Biochemist: The target is shikimate kinase from Dehalococcoides mccartyi: MKIKNNIALIGFMGAGKSSVSKLLSERLGKTLVSTDACIETREGLSIISIFKEKGEDYFRQMESRVLEDLCRQSGQIIDCGGGIVMRPPNLSLMRLNCLVIYLESRPEDLEARLKNHTNRPLYNAERLDKMLKLLESRLPLYRAAANITISTHNKSCHEVCEEIEDKLREYENTSG

The starting minibinder is: MKRTADLDDRQIDEFLEEFEEYIEENREKGLDVFELLDKFVEENDYDFDSEDLYMRVEILFGDQ

Computed backbone of the complex, before any changes:
């Protein structure tokens, strides 16, 4: 299968999408774009203001419109917000126009990472449960969107980026 | 100005811990958590541009 004109990174919050997107953009010489930043530019409002004043449903609508506009272009690394998979038309757009890379967070790995690493733990049982439930609700969507899945467990963003490059080379060799 | 989208996991945890302290220190003001987030972001010169971090604030602190 040929590499599409764009590369899209998806994944749950804390998967390192932005750091990996930045490194990958530098290494491949592709333009980095952020769906969140594009939404703010389009709306003339901060993320906080959009969520407070217009709500999540509105934010997801703007996210879809931004994705449509980005998919008309090429040569991009698209750093996608964690919830971009929530709307089925977005999955179709990404699959048609992007090579989609899922930076995988497994519930057990997320749980281990978020427990007790400060003097004042942020994540009590209730908070952790909420995080895990959100991840579990999104997992099938991330998997459905992905062309390539890269585990982020116990890896630096540099290591994740190297694995992406290896997978891209494999992808080209099998397509070739 | 620091973009919140550029924070790594450790820096995100630091952000959230500092914001949790900020909520405690400003509890008597009667502001909701996202009004406090706006003020915290401004006072600390952040460009808050991450829906992921917004959702994490909502999960951690949204019922306070």
């Amino acid at each position: 299968m040929k590499i599409k004109n764009n590369i899209a990174l998806i994944g749950f919050m804390g998967a390192g999408k932005s750091s990996v997107s930045k490194l990958l953009s530098e290494r491949l010489g592709k333009t980095l774009v952020s769906t969140d930043a594009c939404i703010e530019t389009r709306e003339g409002l901060s993320i906080i203001s959009i969520f407070k004043e217009k709500g999540e449903d509105y934010f997801r609508q703007m996210e879809s419109r931004v994705l449509e506009d980005l998919c008309r272009q090429s040569g991009q690394i698209i750093d996608c917000g964690g919830g971009i998979v929530m709307r089925p038309p977005n999955l179709s757009l990404m699959r048609l126009n992007c090579l989609v890379i899922y930076l995988e967070s497994r519930p057990e790995d997320l749980e281990a990472r978020l427990k007790n690493h400060t003097n004042r733990p942020l994540y009590n049982a209730e908070r952790l449960d909420k995080m895990l439930k959100l991840l579990e609700s999104r997992l099938p969507l991330y998997r459905a969107a992905a062309n390539i899945t890269i585990s982020t467990h116990n890896k630096s963003c540099h290591e994740v980026c190297e694995e992406i490059e290896d997978k891209l080379r494999e992808y080209e060799n099998t397509s070739g | 100005m620091k973009r919140t989208a550029d924070l790594d996991d450790r820096q995100i945890d630091e952000f959230l811990e500092e914001f949790e302290e900020y909520i405690e220190e400003n509890r008597e003001k009667g502001l909701d958590v996202f009004e406090l987030l706006d003020k915290f972001v401004e006072e600390n010169d952040y460009d808050f541009d991450s829906e992921d971090l917004y959702m994490r604030v909502e999960i951690l602190f949204g019922d306070q």

The structures and changes in binding we discuss are all predictions, with nothing measured. What does R10E + D38E do as a first step?

Structural biologist: It is predicted to be tolerated, with no gain, so the starting design stays the reference. Binder position 10, in helix 1, has no stable target contact either way. In helix 2, E38 keeps the aspartate's charge, its packing against target I48 and its salt bridge to target K52.

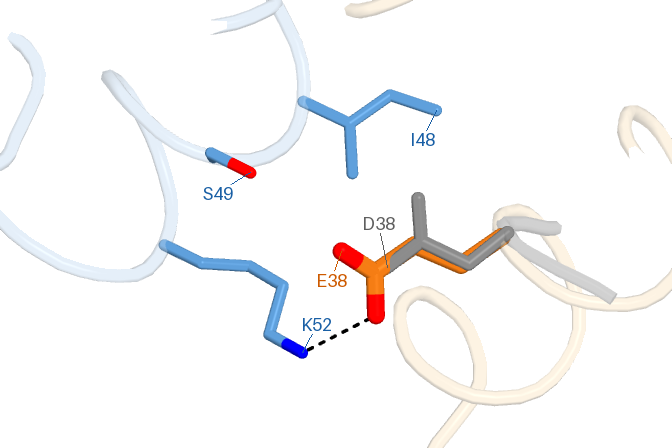
Binder mutation D38E is shown with the old side chain gray, the new one orange, and target I48, S49 and K52 blue. The close-ups each come from a single predicted structure, whose polar contacts are dashed; the text goes by what most predictions agree on, which may be fewer bonds.

Biochemist: What about V41K + F61R?

Structural biologist: That pair is computed to be unfavorable. Binder F61, in helix 3, lies against target L122 and R127, whereas arginine finds no lasting partner. In helix 2, lysine loses V41's faint contact with target I48. Both mutations replace a hydrophobic group with a charge, and either could be responsible.

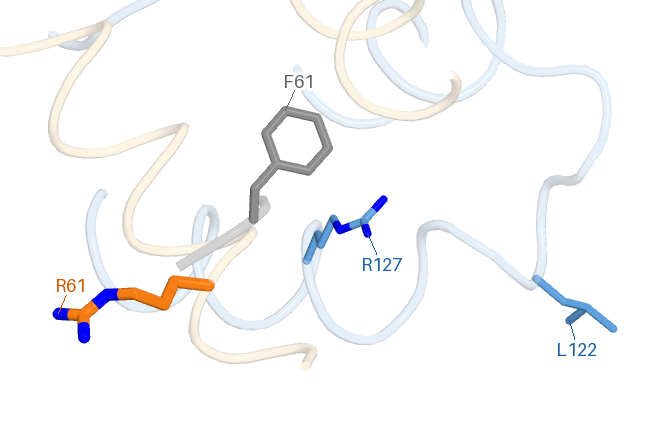
Binder mutation F61R is shown with target L122 and R127.

Biochemist: And R56V?

Structural biologist: It is predicted to be strongly damaging. Binder R56, in helix 3, packs against target M13 and M131 and hydrogen-bonds to the target's M13 backbone and Y123. Valine keeps the packing but cannot make those bonds, which probably explains the loss.

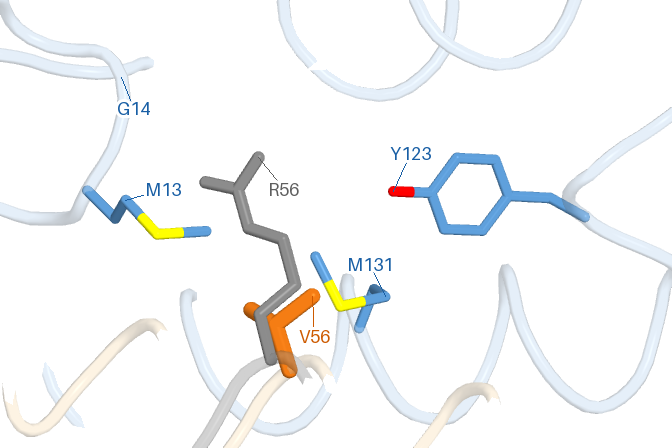
Binder mutation R56V is shown with target M13, G14, Y123 and M131.

Biochemist: How does D13S + L16Y fare?

Structural biologist: This step is computed to be very unfavorable. In helix 1 of the reference, D13 grazes target H117 and L122, and binder L16 rests on that same leucine. The variant cannot be placed reliably on the target, so its contacts offer no explanation.

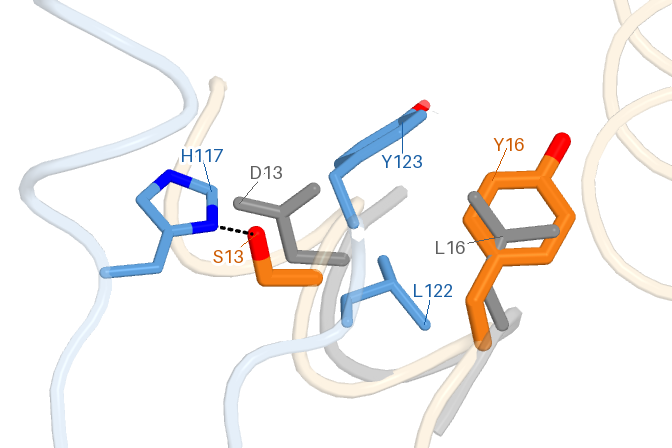
Binder mutations D13S + L16Y are shown with target H117, L122 and Y123.

Biochemist: What does R10E do alone?

Structural biologist: It is predicted to be tolerated, leaving the reference unchanged. Neither side chain engages the target steadily, which may be why reversing the charge matters so little.

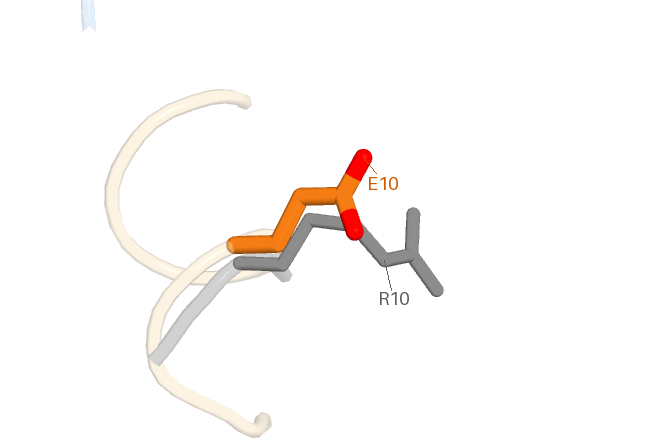
Binder mutation R10E is shown with no target residue near enough to draw.

Biochemist: And D9F?

Structural biologist: That mutation is predicted to be damaging. Binder D9, in helix 1, forms a salt bridge with target R113. Phenylalanine instead packs against target L110 and R113, apparently a poor exchange for the charge pair.

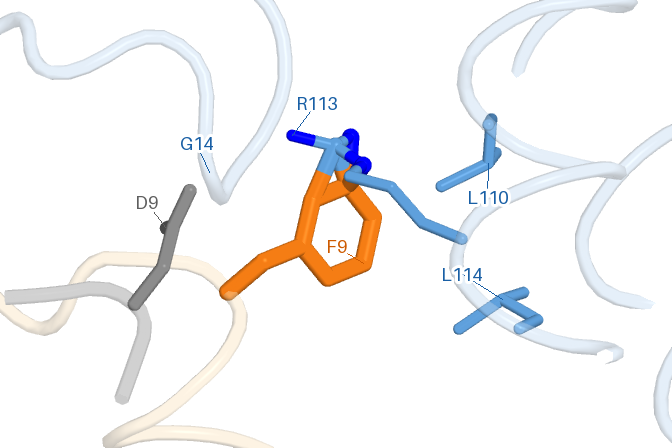
Binder mutation D9F is shown with target G14, L110, R113 and L114.

Biochemist: What happens with Y54M?

Structural biologist: It is predicted to be strongly advantageous and becomes the reference. Binder Y54, in helix 3, lies against target I48 and F51. Methionine keeps both and reaches target I47, while binder F34 gains packing on target I48 and F51. A slim, flexible side chain may fit this hydrophobic patch better than a rigid ring, letting its neighbors settle too.

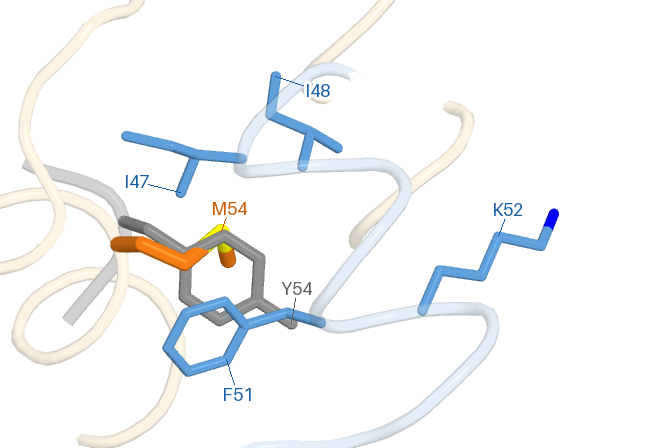
Binder mutation Y54M is shown with target I47, I48, F51 and K52.

Biochemist: How about D13Y + S50L?

Structural biologist: Together they are computed to be very unfavorable. In this reference, binder D13 has a salt bridge to target R113 and a hydrogen bond to target Y123, while binder S50, in a loop, touches target M13. Larger side chains might disrupt these contacts, but the variant has no dependable placement, so the cause stays open.

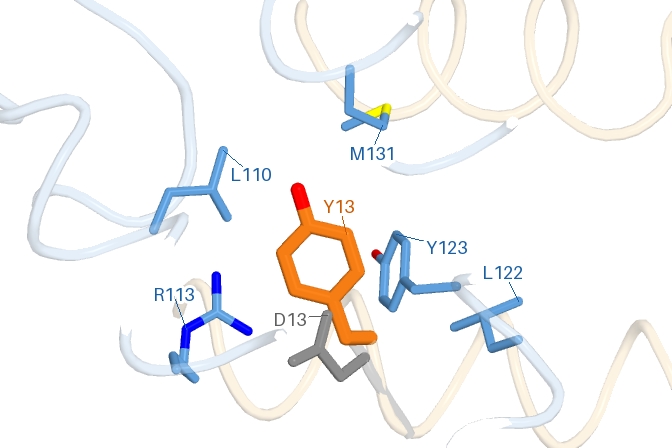
Binder mutation D13Y is laid onto the earlier design's pose, with target L110, R113, L122, Y123 and M131.

Biochemist: And F34Y + E51S?

Structural biologist: The pair is computed to be favorable, and both mutations join Y54M in the reference. Binder Y34, in helix 2, keeps the packing on target I48, F51 and K52. Binder E51, in helix 3, has salt bridges to target R60 and R138 and backbone bonds to target G82 and G83, but sits near the target's acidic D36 and E63. Serine gives up those interactions, adds a hydrogen bond to target D36 and packs on target I47 and F59. Relief of charge repulsion is plausible, though neither mutation can be credited alone.

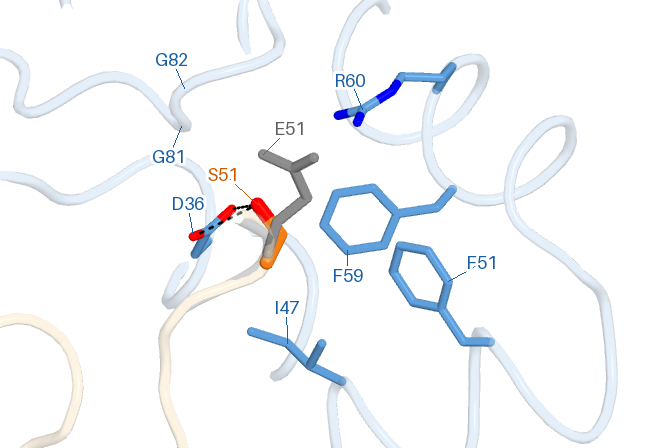
Binder mutation E51S is shown with target D36, I47, F51, F59, R60, G81 and G82.

Biochemist: What comes of E35K + M54L?

Structural biologist: It is predicted to be damaging. Reversing the charge of binder E35, in helix 2, removes its salt bridge to target K52. Binder L54 retains target I47 and F51 but loses I48, perhaps because leucine lacks methionine's reach. Either loss could matter.

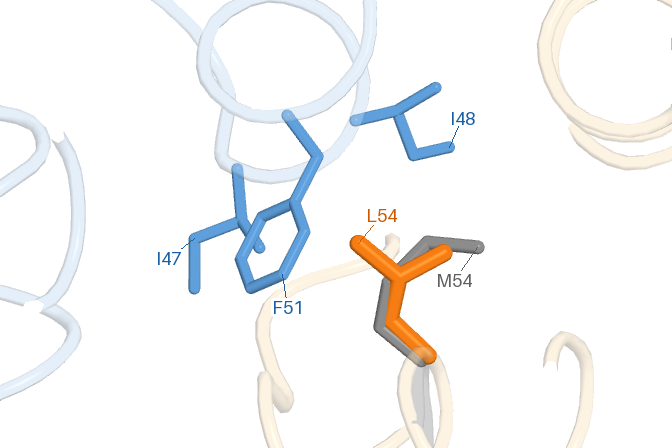
Binder mutation M54L is shown with target I47, I48 and F51.

Biochemist: And I12W + S50I?

Structural biologist: This step is predicted to be severely damaging. Binder I12, in helix 1, rests on target M13, and binder S50 only skims target M13, D36 and I47. Crowding by the larger replacements is conceivable, but the variant's position is too uncertain to tell.

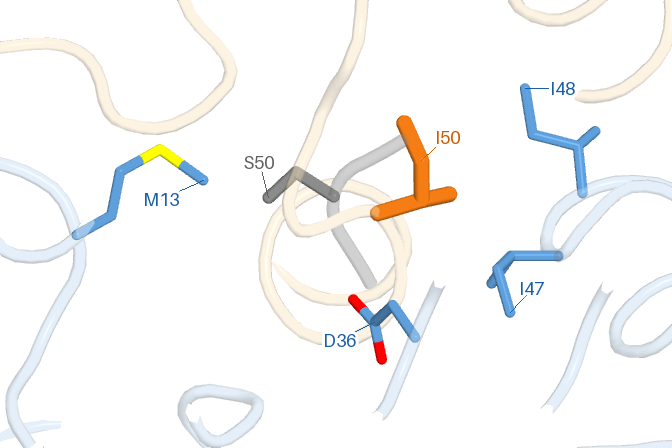
Binder mutation S50I is shown with target M13, D36, I47 and I48.

Biochemist: What does R56A do?

Structural biologist: It is computed to be very unfavorable. Alanine still touches target M13 but loses the hydrogen bond to its backbone and the packing on target M131. Together with the valine result, this suggests that the site needs arginine's length and hydrogen-bonding tip.

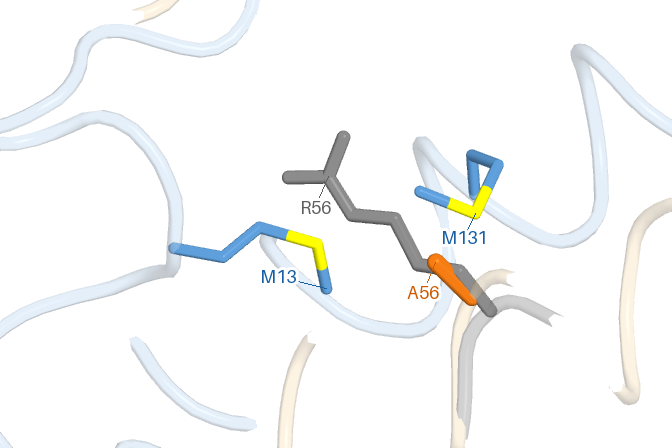
Binder mutation R56A is shown with target M13 and M131.

Biochemist: How about D38Q?

Structural biologist: Glutamine is predicted to be tolerated, without benefit, so the reference keeps D38. Both side chains pack against target I48, and neither forms a salt bridge here, so the charge seems dispensable.

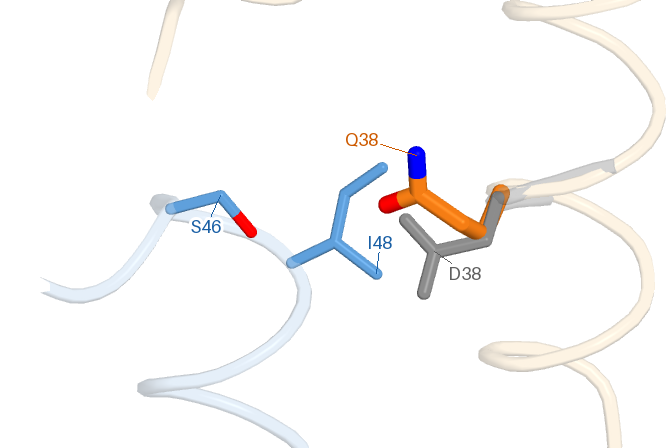
Binder mutation D38Q is shown with target S46 and I48.

Biochemist: And M54V + E58I?

Structural biologist: That combination is computed to be unfavorable. The short V54 of the binder keeps target F51 but loses I47 and I48. Also in helix 3, E58I removes a negative charge near target E56, yet gives up most of its contact with target F51. Thinner packing is a likely cause, and both mutations may contribute.

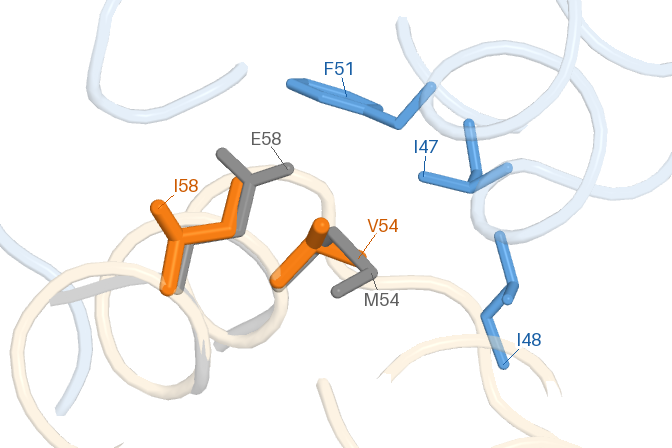
Binder mutations M54V + E58I are shown with target I47, I48 and F51.

Biochemist: What happens with L37A?

Structural biologist: It is predicted to be damaging. Binder L37, in helix 2, packs against target I48, which alanine hardly reaches. Covering that hydrophobic side chain appears to matter.

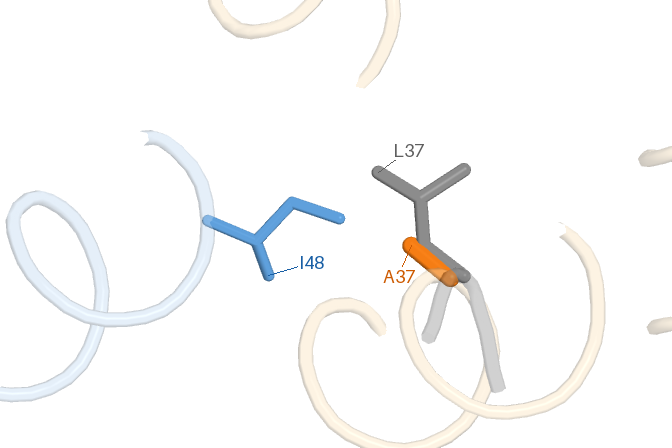
Binder mutation L37A is shown with target I48.

Biochemist: How does I12V + D52A fare?

Structural biologist: The pair is computed to be unfavorable. Shortening binder I12 loses its contact with target M13. Binder D52, in helix 3, packs on target M13 and G82, hydrogen-bonds to the M13 backbone and pairs with target R138, whereas alanine merely brushes target M13 and D36. Both mutations loosen contact around M13, so their effects cannot be separated.

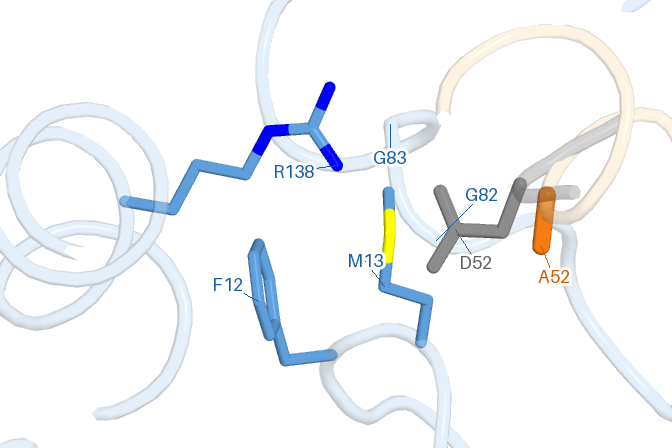
Binder mutation D52A is shown with target F12, M13, G82, G83 and R138.

Biochemist: And S51Y?

Structural biologist: Tyrosine is predicted to be strongly damaging. It adds packing on target F51, E56 and R60 but loses serine's side-chain hydrogen bond to target D36. Elsewhere, binder E20 and E35 lose their salt bridges to target R127 and K52, and binder Y34 leaves target I48. The ring may win local contacts by displacing the rest of the binder.

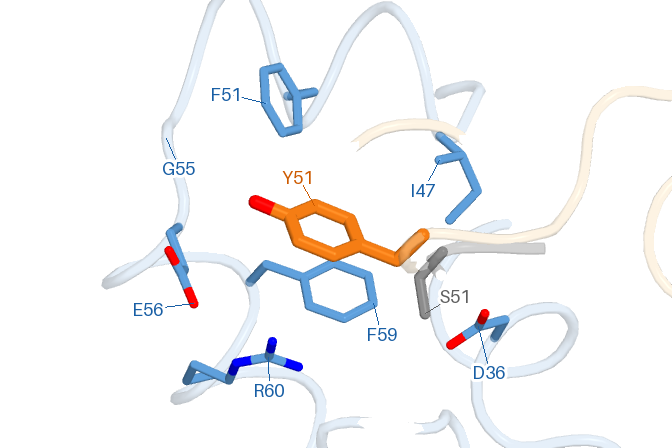
Binder mutation S51Y is shown with target D36, I47, F51, E56, F59 and R60.

Biochemist: What about A5L + I59V?

Structural biologist: It is computed to be very unfavorable. In a binder loop, A5L loses a glancing contact with target S18. In helix 3, V59 keeps target K130 and M131 but no longer reaches L134. Binder D6 and D52 also lose hydrogen bonds to target S18 and M13, although other contacts form. These shifts do not clearly explain so large a penalty.

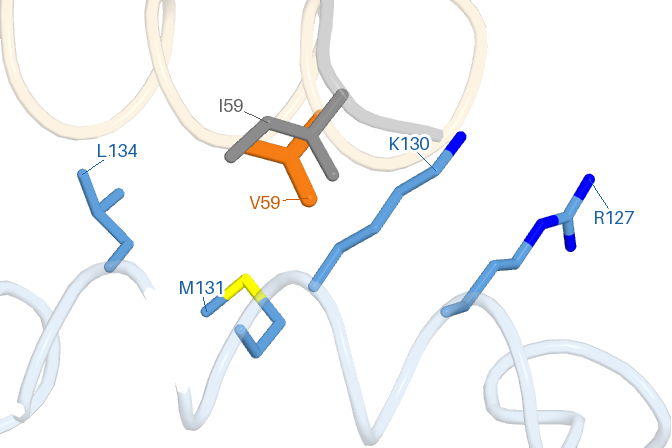
Binder mutation I59V is shown with target R127, K130, M131 and L134.

Biochemist: And D52M + I59F?

Structural biologist: That step is predicted to be damaging. Binder M52 packs on target F12 and G82, giving up the salt bridge to target R138 and the hydrogen bond to target M13. Binder F59, despite its size, loses target L134 just as valine does. Lost polar bonds, a poorer shape match or both could be responsible.

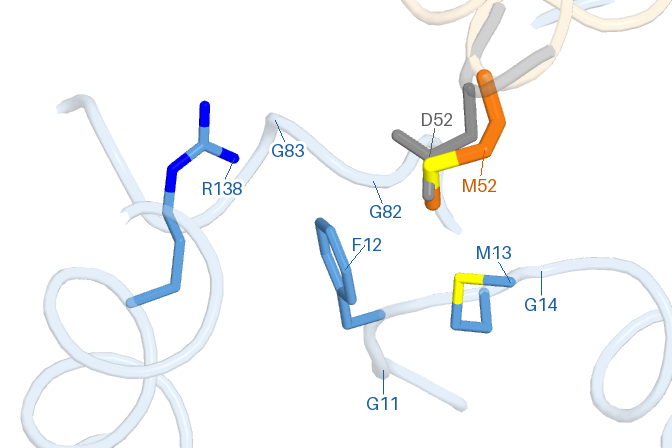
Binder mutation D52M is shown with target F12, M13, G82, G83 and R138.

Biochemist: Which design is best overall?

Structural biologist: The one carrying F34Y + E51S + Y54M, which is computed to be far more favorable than the start: MKRTADLDDRQIDEFLEEFEEYIEENREKGLDVYELLDKFVEENDYDFDSSDLMMRVEILFGDQ

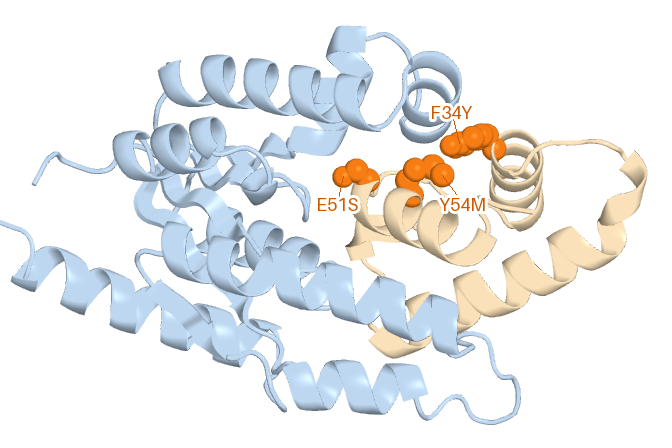
The whole final complex is shown with the target pale blue, the binder pale orange and the side chains that differ from the start as orange spheres.

Biochemist: So what does this target want from a binder?

Structural biologist: The predictions favor close cover of the target's hydrophobic I47, I48 and F51, using a flexible methionine at binder position 54, leucine at 37 and an aromatic ring at 34. Beside target D36, they lean toward a small polar residue at binder position 51 and strongly against tyrosine. At target M13, they favor the binder's long, hydrogen-bonding R56, and opposite target R113, its acidic D9.

Paired mutations suggest, less firmly, keeping the binder's acidic E35 and D52 and hydrophobic I12, I59 and F61. Binder positions 10 and 38 appear more forgiving. The predictions argue against shortening side chains at the hydrophobic patch, trading the polar bonds of D9 or R56 for packing alone, and probably adding bulk at binder position 50.